# Antibody variants against a DUF1292 protein

The target was a DUF1292 domain-containing protein from Tumebacillus.

Target sequence: MRNEIGLMEENLDNLVGQQLHLEINDQGVFDYDIVKLFAVNNTRYLLAQRLSDEREGYLMKLDDLGDDWYTLRDIEDDAEWEAVRAASEYTGVLHR

Starting antibody Fv, numbered sequentially along each chain: VH: QVQLQESGPGLVKPSQTLSLTCSFSGFSPSTGPLIMGWIRQPSGKGLEWLAHILSSDEPYYNPSLKSRLTISKDTSKNQVSLKITSVTAADTAVYFCAHLFWLTDTFDYWGQGTLVTVSS VL: DIQMTQSTSSLSASVGDRVTITCRASQSINNYLNWYQQKPGKAVKLLIYYTSKLKSGVPSRFSGSGSGTDYTLTISSLQQEDFATYFCQQWYDIPLTFGQGTKLEIK

In silico complex, binder last:
Amino acid sequence: MRNEIGLMEENLDNLVGQQLHLEINDQGVFDYDIVKLFAVNNTRYLLAQRLSDEREGYLMKLDDLGDDWYTLRDIEDDAEWEAVRAASEYTGVLHR
Amino acid sequence: QVQLQESGPGLVKPSQTLSLTCSFSGFSPSTGPLIMGWIRQPSGKGLEWLAHILSSDEPYYNPSLKSRLTISKDTSKNQVSLKITSVTAADTAVYFCAHLFWLTDTFDYWGQGTLVTVSS
Amino acid sequence: DIQMTQSTSSLSASVGDRVTITCRASQSINNYLNWYQQKPGKAVKLLIYYTSKLKSGVPSRFSGSGSGTDYTLTISSLQQEDFATYFCQQWYDIPLTFGQGTKLEIK
Repeated sequence: MRNEIGLMEENLDNLVGQQLHLEINDQGVFDYDIVKLFAVNNTRYLLAQRLSDEREGYLMKLDDLGDDWYTLRDIEDDAEWEAVRAASEYTGVLHR
Repeated sequence: QVQLQESGPGLVKPSQTLSLTCSFSGFSPSTGPLIMGWIRQPSGKGLEWLAHILSSDEPYYNPSLKSRLTISKDTSKNQVSLKITSVTAADTAVYFCAHLFWLTDTFDYWGQGTLVTVSS
Repeated sequence: DIQMTQSTSSLSASVGDRVTITCRASQSINNYLNWYQQKPGKAVKLLIYYTSKLKSGVPSRFSGSGSGTDYTLTISSLQQEDFATYFCQQWYDIPLTFGQGTKLEIK
């Protein structure tokens, strides 16, 4: 199941610490905290942590729609997902 | 159920290489990537991060000590190791092994620590 | 390097007191700050991450707050088991750095 959330550029500040409501397949909606915002090859991504299970992470892509609009969406390409997952392990990098 | 246990020499002479090993167990696939690190505490002093090693085996070192440190991991033995070359009395400390949780960059599990004394 | 300063090295309080421990960073760290508890003979325990988020299993009497360079850990009603040393730690930038610790003594 695909998750998609529209954002304006000014909303990208202070994303870390905000909550997302994400649909996980047919299992329902779960609340997540955004815990990291980072970049890979000039594309921004975020990592969120499930409130009900601190071990469950979720990766999303900030897709540039133009005109200062962005969308948070799932990473559909497997190679992209694996590169982003590896990058999410970086400590102290590009939190800003 | 997560367990971390440091093992070290106890006593090391100045100029020698200090070798430490941490044996770990109880991690599951659901805990995410295995990232292990080392932190030390000199007597009566604060904690000092030394190094950590990513699941890919890419190491990160404290820049002030980088020339003397080597971290490695052997996942088949569930061990992470640290070497510190050319030790002095300043390297006397309790050495902790810890797990770094990838989602929040937190040291969520620690060993009990092992004391290493560098005797002159 | 980002220096973390805990200006109080030791603090005495009684059971039931409200206790506040402070931590200052040498530059803004945008709330990338954790709190740890160290007791003699026990493994170090993570209490709070990202300034104010409570690690699962940690009692609700612990709370964290702050922004920019100034951060606090608060224990709302001190218990006998809270005798320990408390460390802040920043994760904004490498090297990861800790405060010097505040030892909480219970009378």

The structures and outcomes that follow were predicted by a model, and none was verified by measurement.

## Heavy-chain CDR-H3 and CDR-H2

We began with heavy-chain W102M. In simulations of the complex, this design was predicted to bind far less favorably than the starting antibody, our incumbent. In CDR-H3, Trp102 had rested against target Leu47 and Ser88, while its backbone hydrogen-bonded to target Lys36. With methionine, the model found no reliable placement for the antibody. A flexible chain probably could not replace the broad, rigid ring.

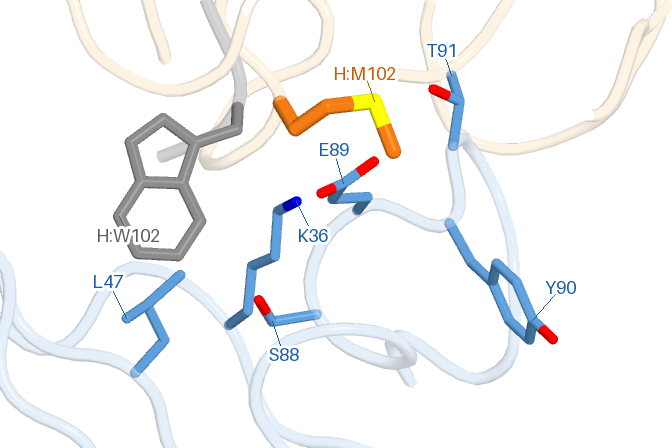
Heavy-chain W102M is overlaid on the incumbent's pose, with the old side chain gray, the new one orange, and target residues including Lys36, Leu47 and Ser88 blue. These views use one predicted model apiece and draw its polar contacts as dashes; a bond that most other predictions lack is treated as absent in the text.

Next came L54D on the heavy chain: predicted binding was sharply down against the incumbent. Leu54, in CDR-H2, had packed against target Glu89 and Tyr90, and the variant had no convincing pose. Aspartate likely gave up that fit while bringing a negative charge beside the glutamate.

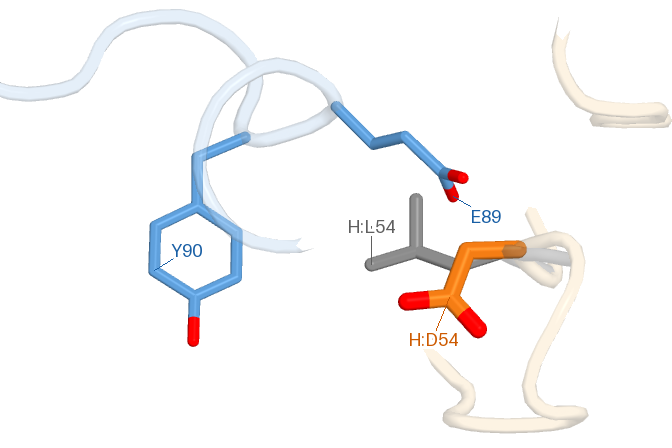
Heavy-chain L54D is overlaid on the incumbent's pose beside target Glu89 and Tyr90.

As for heavy-chain W102S, the antibody ended up binding far worse in the model, with no dependable pose. Serine, like methionine, could in principle keep the backbone bond to target Lys36, which suggested that the missing ring was what mattered.

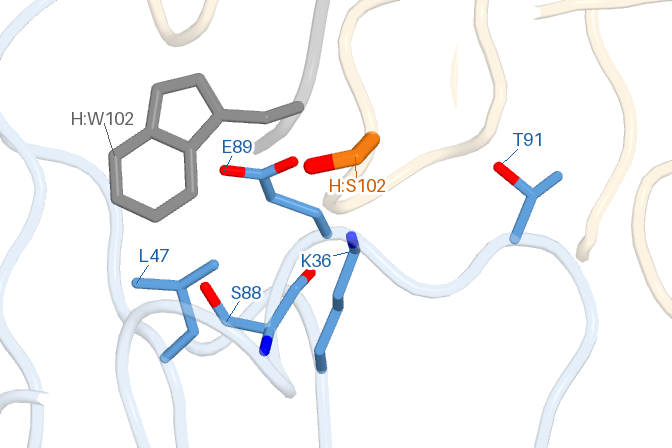
Heavy-chain W102S is overlaid on the incumbent's pose near target Lys36, Leu47 and Ser88.

The heavy-chain Y60I design was predicted to bind more favorably than the incumbent and took its place. Tyr60, in CDR-H2, had only grazed target Tyr90. Isoleucine packed against that ring, and heavy-chain Glu58 joined it, although light-chain Lys55 lost its packing with target Glu54. The compact, branched side chain may have let the loop settle closer.

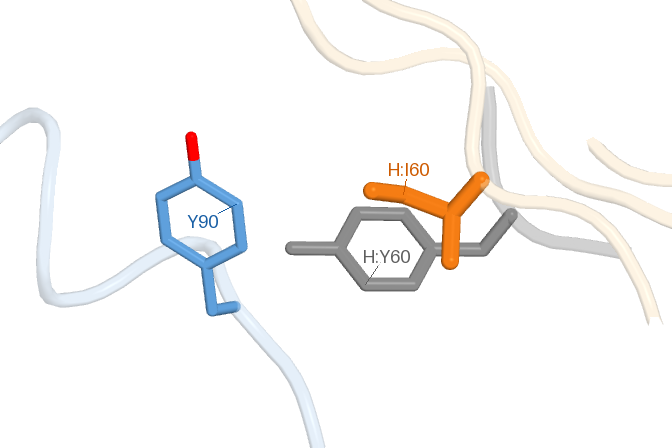
Heavy-chain Y60I is shown with target Tyr90.

With Ile60 carried forward, we came to T104D on the heavy chain: computed binding fell steeply. Thr104, in CDR-H3, had merely brushed target Gln49, yet the variant could not be placed with confidence. So faint a contact did not explain the loss, though a new charge next to heavy-chain Asp105 may have disturbed the loop.

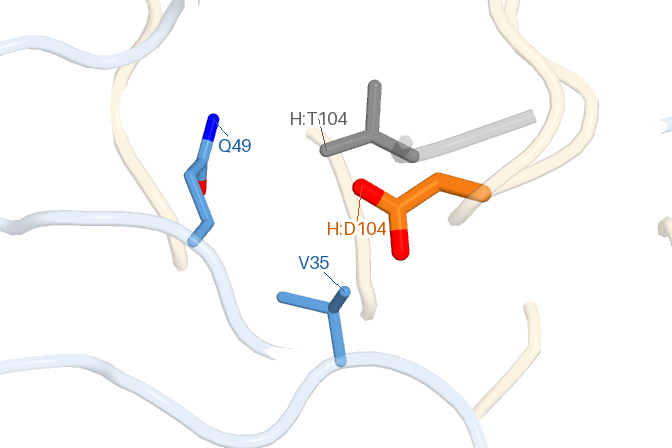
Heavy-chain T104D is overlaid on the incumbent's pose near target Val35 and Gln49.

With heavy-chain D105Y, the antibody was predicted to end up binding worse. Asp105 had formed a salt bridge with target Lys36 and leaned on target Thr91. Tyrosine packed against target Tyr90 and Thr91 and hydrogen-bonded to the latter's backbone, while light-chain Tyr32 and Trp91 gained contacts along the same target loop. But the salt bridge disappeared, and heavy-chain Ile60 lost its hold on target Tyr90. The new contacts apparently could not repay those losses.

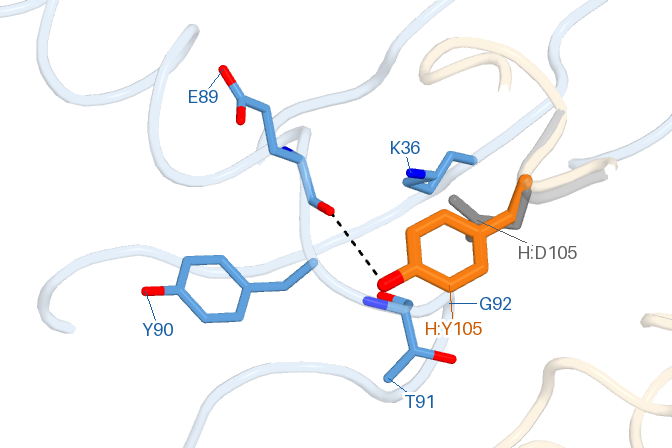
Heavy-chain D105Y is shown with target Lys36, Tyr90, Thr91 and Gly92.

## The surfaces around target Asp33, Glu89 and Leu47

On the light chain, the K53Y design was computed to bind far less favorably than the incumbent. Lys53, in CDR-L2, had made a salt bridge with Asp33 on a target strand. No trustworthy pose emerged with tyrosine, plausibly because a neutral ring could not supply the matching charge.

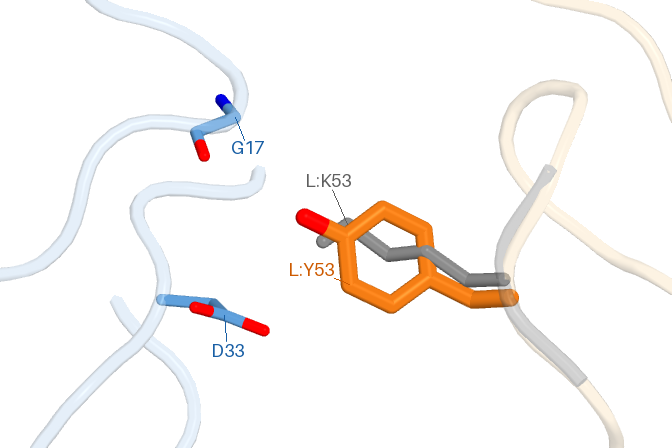
Light-chain K53Y is overlaid on the incumbent's pose near target Gly17 and Asp33.

Then came I35R on the heavy chain: modelled binding was far below the incumbent's. Ile35, in CDR-H1, had sat against target Glu89. You might expect arginine to suit a glutamate, but the model reached no clear arrangement. The position probably needed a compact nonpolar group and lacked room for a long, charged one.

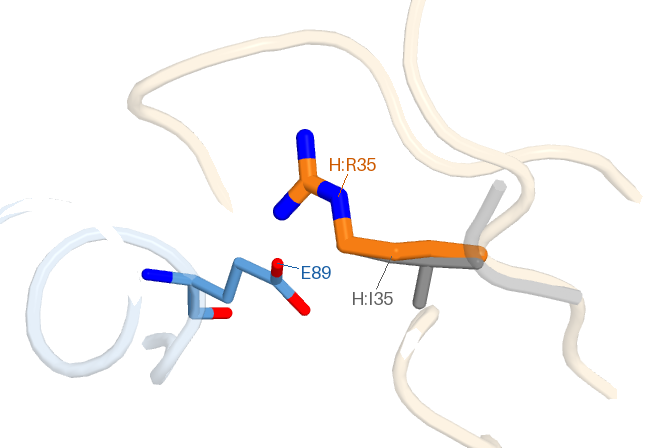
Heavy-chain I35R is overlaid on the incumbent's pose beside target Glu89.

As for heavy-chain L103I, the antibody ended up binding better in the prediction, and this design became the incumbent. Leu103, in CDR-H3, had touched target Leu47, Gln49, Arg55 and Gly57, and isoleucine kept all but the arginine. Elsewhere, heavy-chain Pro33 and Trp102 gained packing with target Arg85, and heavy-chain Asp105 gained a hydrogen bond to target Thr91, while a backbone bond between light-chain Trp91 and target Gly92 was lost. Shifting the side chain's branch point seemed to help its neighbors fit.

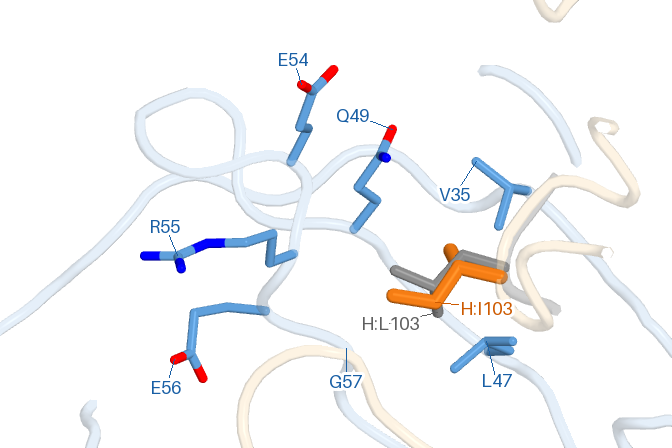
Heavy-chain L103I is shown with target Leu47, Gln49, Arg55 and Gly57.

In simulations that now included heavy-chain Ile60 and Ile103, the heavy-chain L54M design was predicted to bind far less favorably. Leucine's packing against target Glu89 and Tyr90 gave way to an uncertain pose. Since nonpolar methionine fared badly, as aspartate had, leucine's shape appeared to matter beyond its lack of charge.

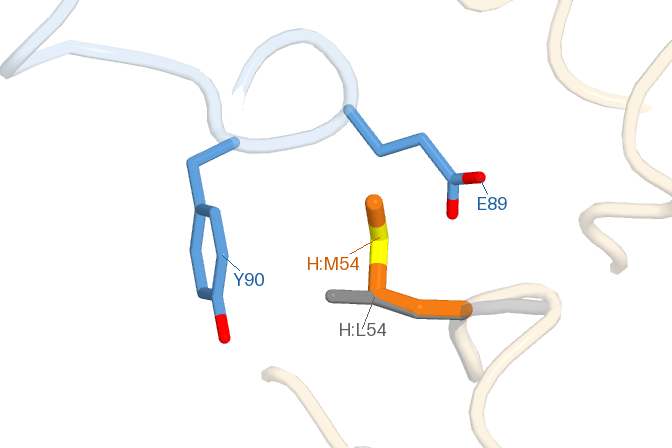
Heavy-chain L54M is overlaid on the incumbent's pose beside target Glu89 and Tyr90.

## Around target Arg55 and the target's C-terminal end

For F101E on the heavy chain, predicted binding was down by a wide margin. Phe101, in CDR-H3, had skimmed target Gln49, Glu54 and Arg55, whereas glutamate held no lasting contact. Heavy-chain Ile103 picked up target Arg55, and light-chain Trp91 regained its backbone bond. However, heavy-chain Pro33 left target Arg85, and target Thr91 lost both its hydrogen bond with heavy-chain Asp105 and its packing with light-chain Ile94. The ring may have been bracing CDR-H3.

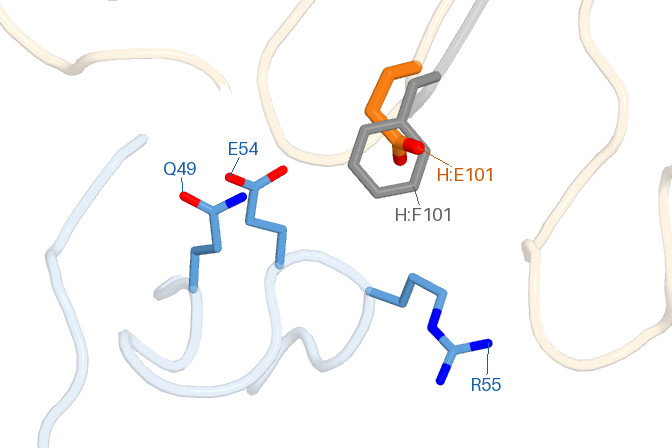
Heavy-chain F101E is shown with target Gln49, Glu54 and Arg55.

With heavy-chain S30E, the modelled antibody ended up binding about as well as before, so the incumbent stayed. In CDR-H1, serine and glutamate alike made only glancing contact with target Arg55, and no salt bridge formed. Heavy-chain Asp105 lost its hydrogen bond to target Thr91 at no evident cost.

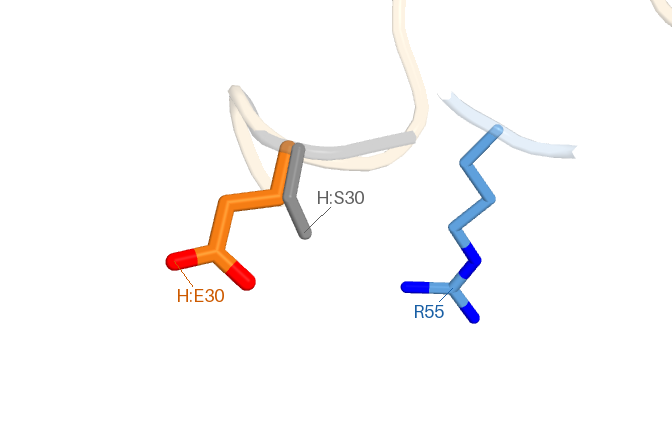
Heavy-chain S30E is shown with target Arg55.

In the modelled complex, the light-chain D93E design bound about as favorably as the incumbent and was not kept. Asp93, in CDR-L3, had grazed target Gly92. Glutamate grazed target Thr91 instead, and light-chain Tyr49 gained packing with target Glu54. Lengthening an acid so loosely engaged presumably changed little.

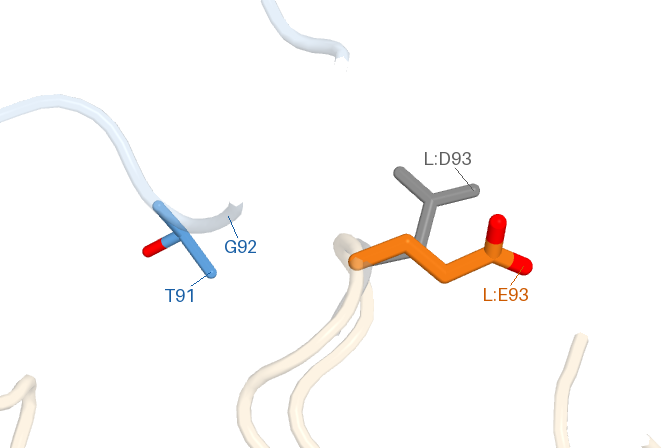
Light-chain D93E is shown with target Thr91 and Gly92.

Next was S30T on the heavy chain: computed binding was essentially flat, and the incumbent remained. Threonine did not sustain serine's faint touch on target Arg55. Together with the glutamate result, this suggested that the position contributed little.

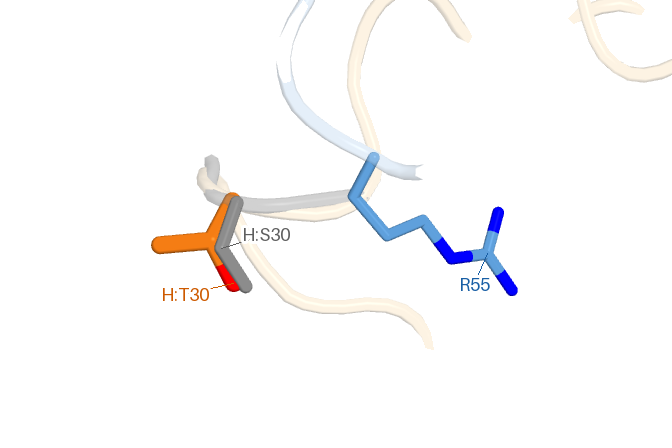
Heavy-chain S30T is shown with target Arg55.

As for light-chain Y92F, the antibody was expected to bind about as well as before, and the substitution was not carried forward. This CDR-L3 ring traded target His95 for target Arg96, and the bond between heavy-chain Asp105 and target Thr91 again dropped out. The tyrosine hydroxyl seemed dispensable.

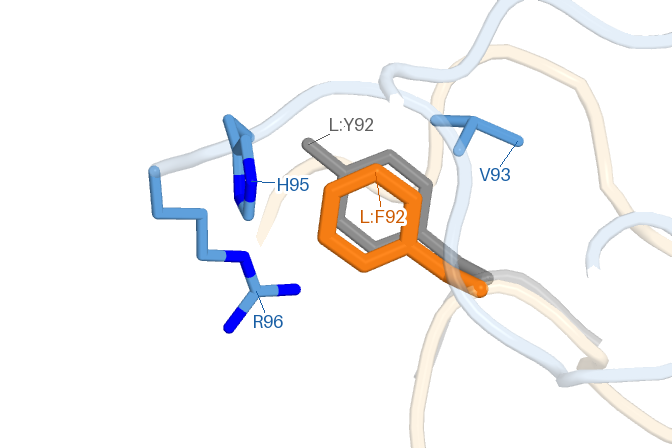
Light-chain Y92F is shown with target Val93, His95 and Arg96.

In simulations, the heavy-chain F101K design was predicted to bind far less favorably than the incumbent. Phenylalanine had lightly touched target Gln49, Glu54 and Arg55, while lysine left the pose unresolved. Both charges had now fared badly here, which pointed to a need for nonpolar bulk that the sparse target contacts did not reveal.

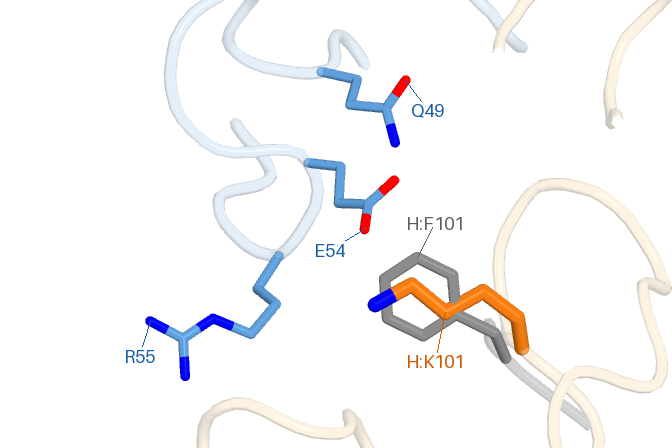
Heavy-chain F101K is overlaid on the incumbent's pose near target Gln49, Glu54 and Arg55.

## The interface as a whole

The best design combined heavy-chain Y60I and L103I. It was predicted to bind far better than the start, with moderate confidence in the modelled interface.

Final sequence: VH: QVQLQESGPGLVKPSQTLSLTCSFSGFSPSTGPLIMGWIRQPSGKGLEWLAHILSSDEPIYNPSLKSRLTISKDTSKNQVSLKITSVTAADTAVYFCAHLFWITDTFDYWGQGTLVTVSS VL: DIQMTQSTSSLSASVGDRVTITCRASQSINNYLNWYQQKPGKAVKLLIYYTSKLKSGVPSRFSGSGSGTDYTLTISSLQQEDFATYFCQQWYDIPLTFGQGTKLEIK

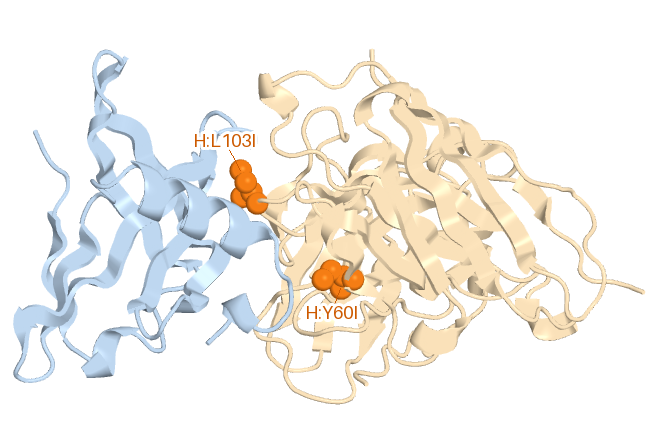
The whole final complex is shown with the target pale blue, the antibody pale orange, and the side chains from heavy-chain Y60I and L103I as orange spheres.

So what did this target want from a binder? The predictions favored closely fitting nonpolar side chains on the heavy chain: the large ring of Trp102 against target Leu47, Arg85 and Ser88, and branched Ile103 against target Leu47, Gln49 and Gly57. Heavy-chain Ile35, Leu54 and Ile60, also branched, covered the patch formed by target Glu89 and Tyr90. The predictions also favored keeping the charge pairs of heavy-chain Asp105 with target Lys36 and light-chain Lys53 with target Asp33.

They argued against trading those charges for tyrosine, shrinking heavy-chain Trp102, replacing heavy-chain Leu54 even with methionine, or adding charge at heavy-chain positions 35, 54, 101 and 104. Heavy-chain position 30 and light-chain positions 92 and 93 tolerated the substitutions tried, with no predicted gain in binding.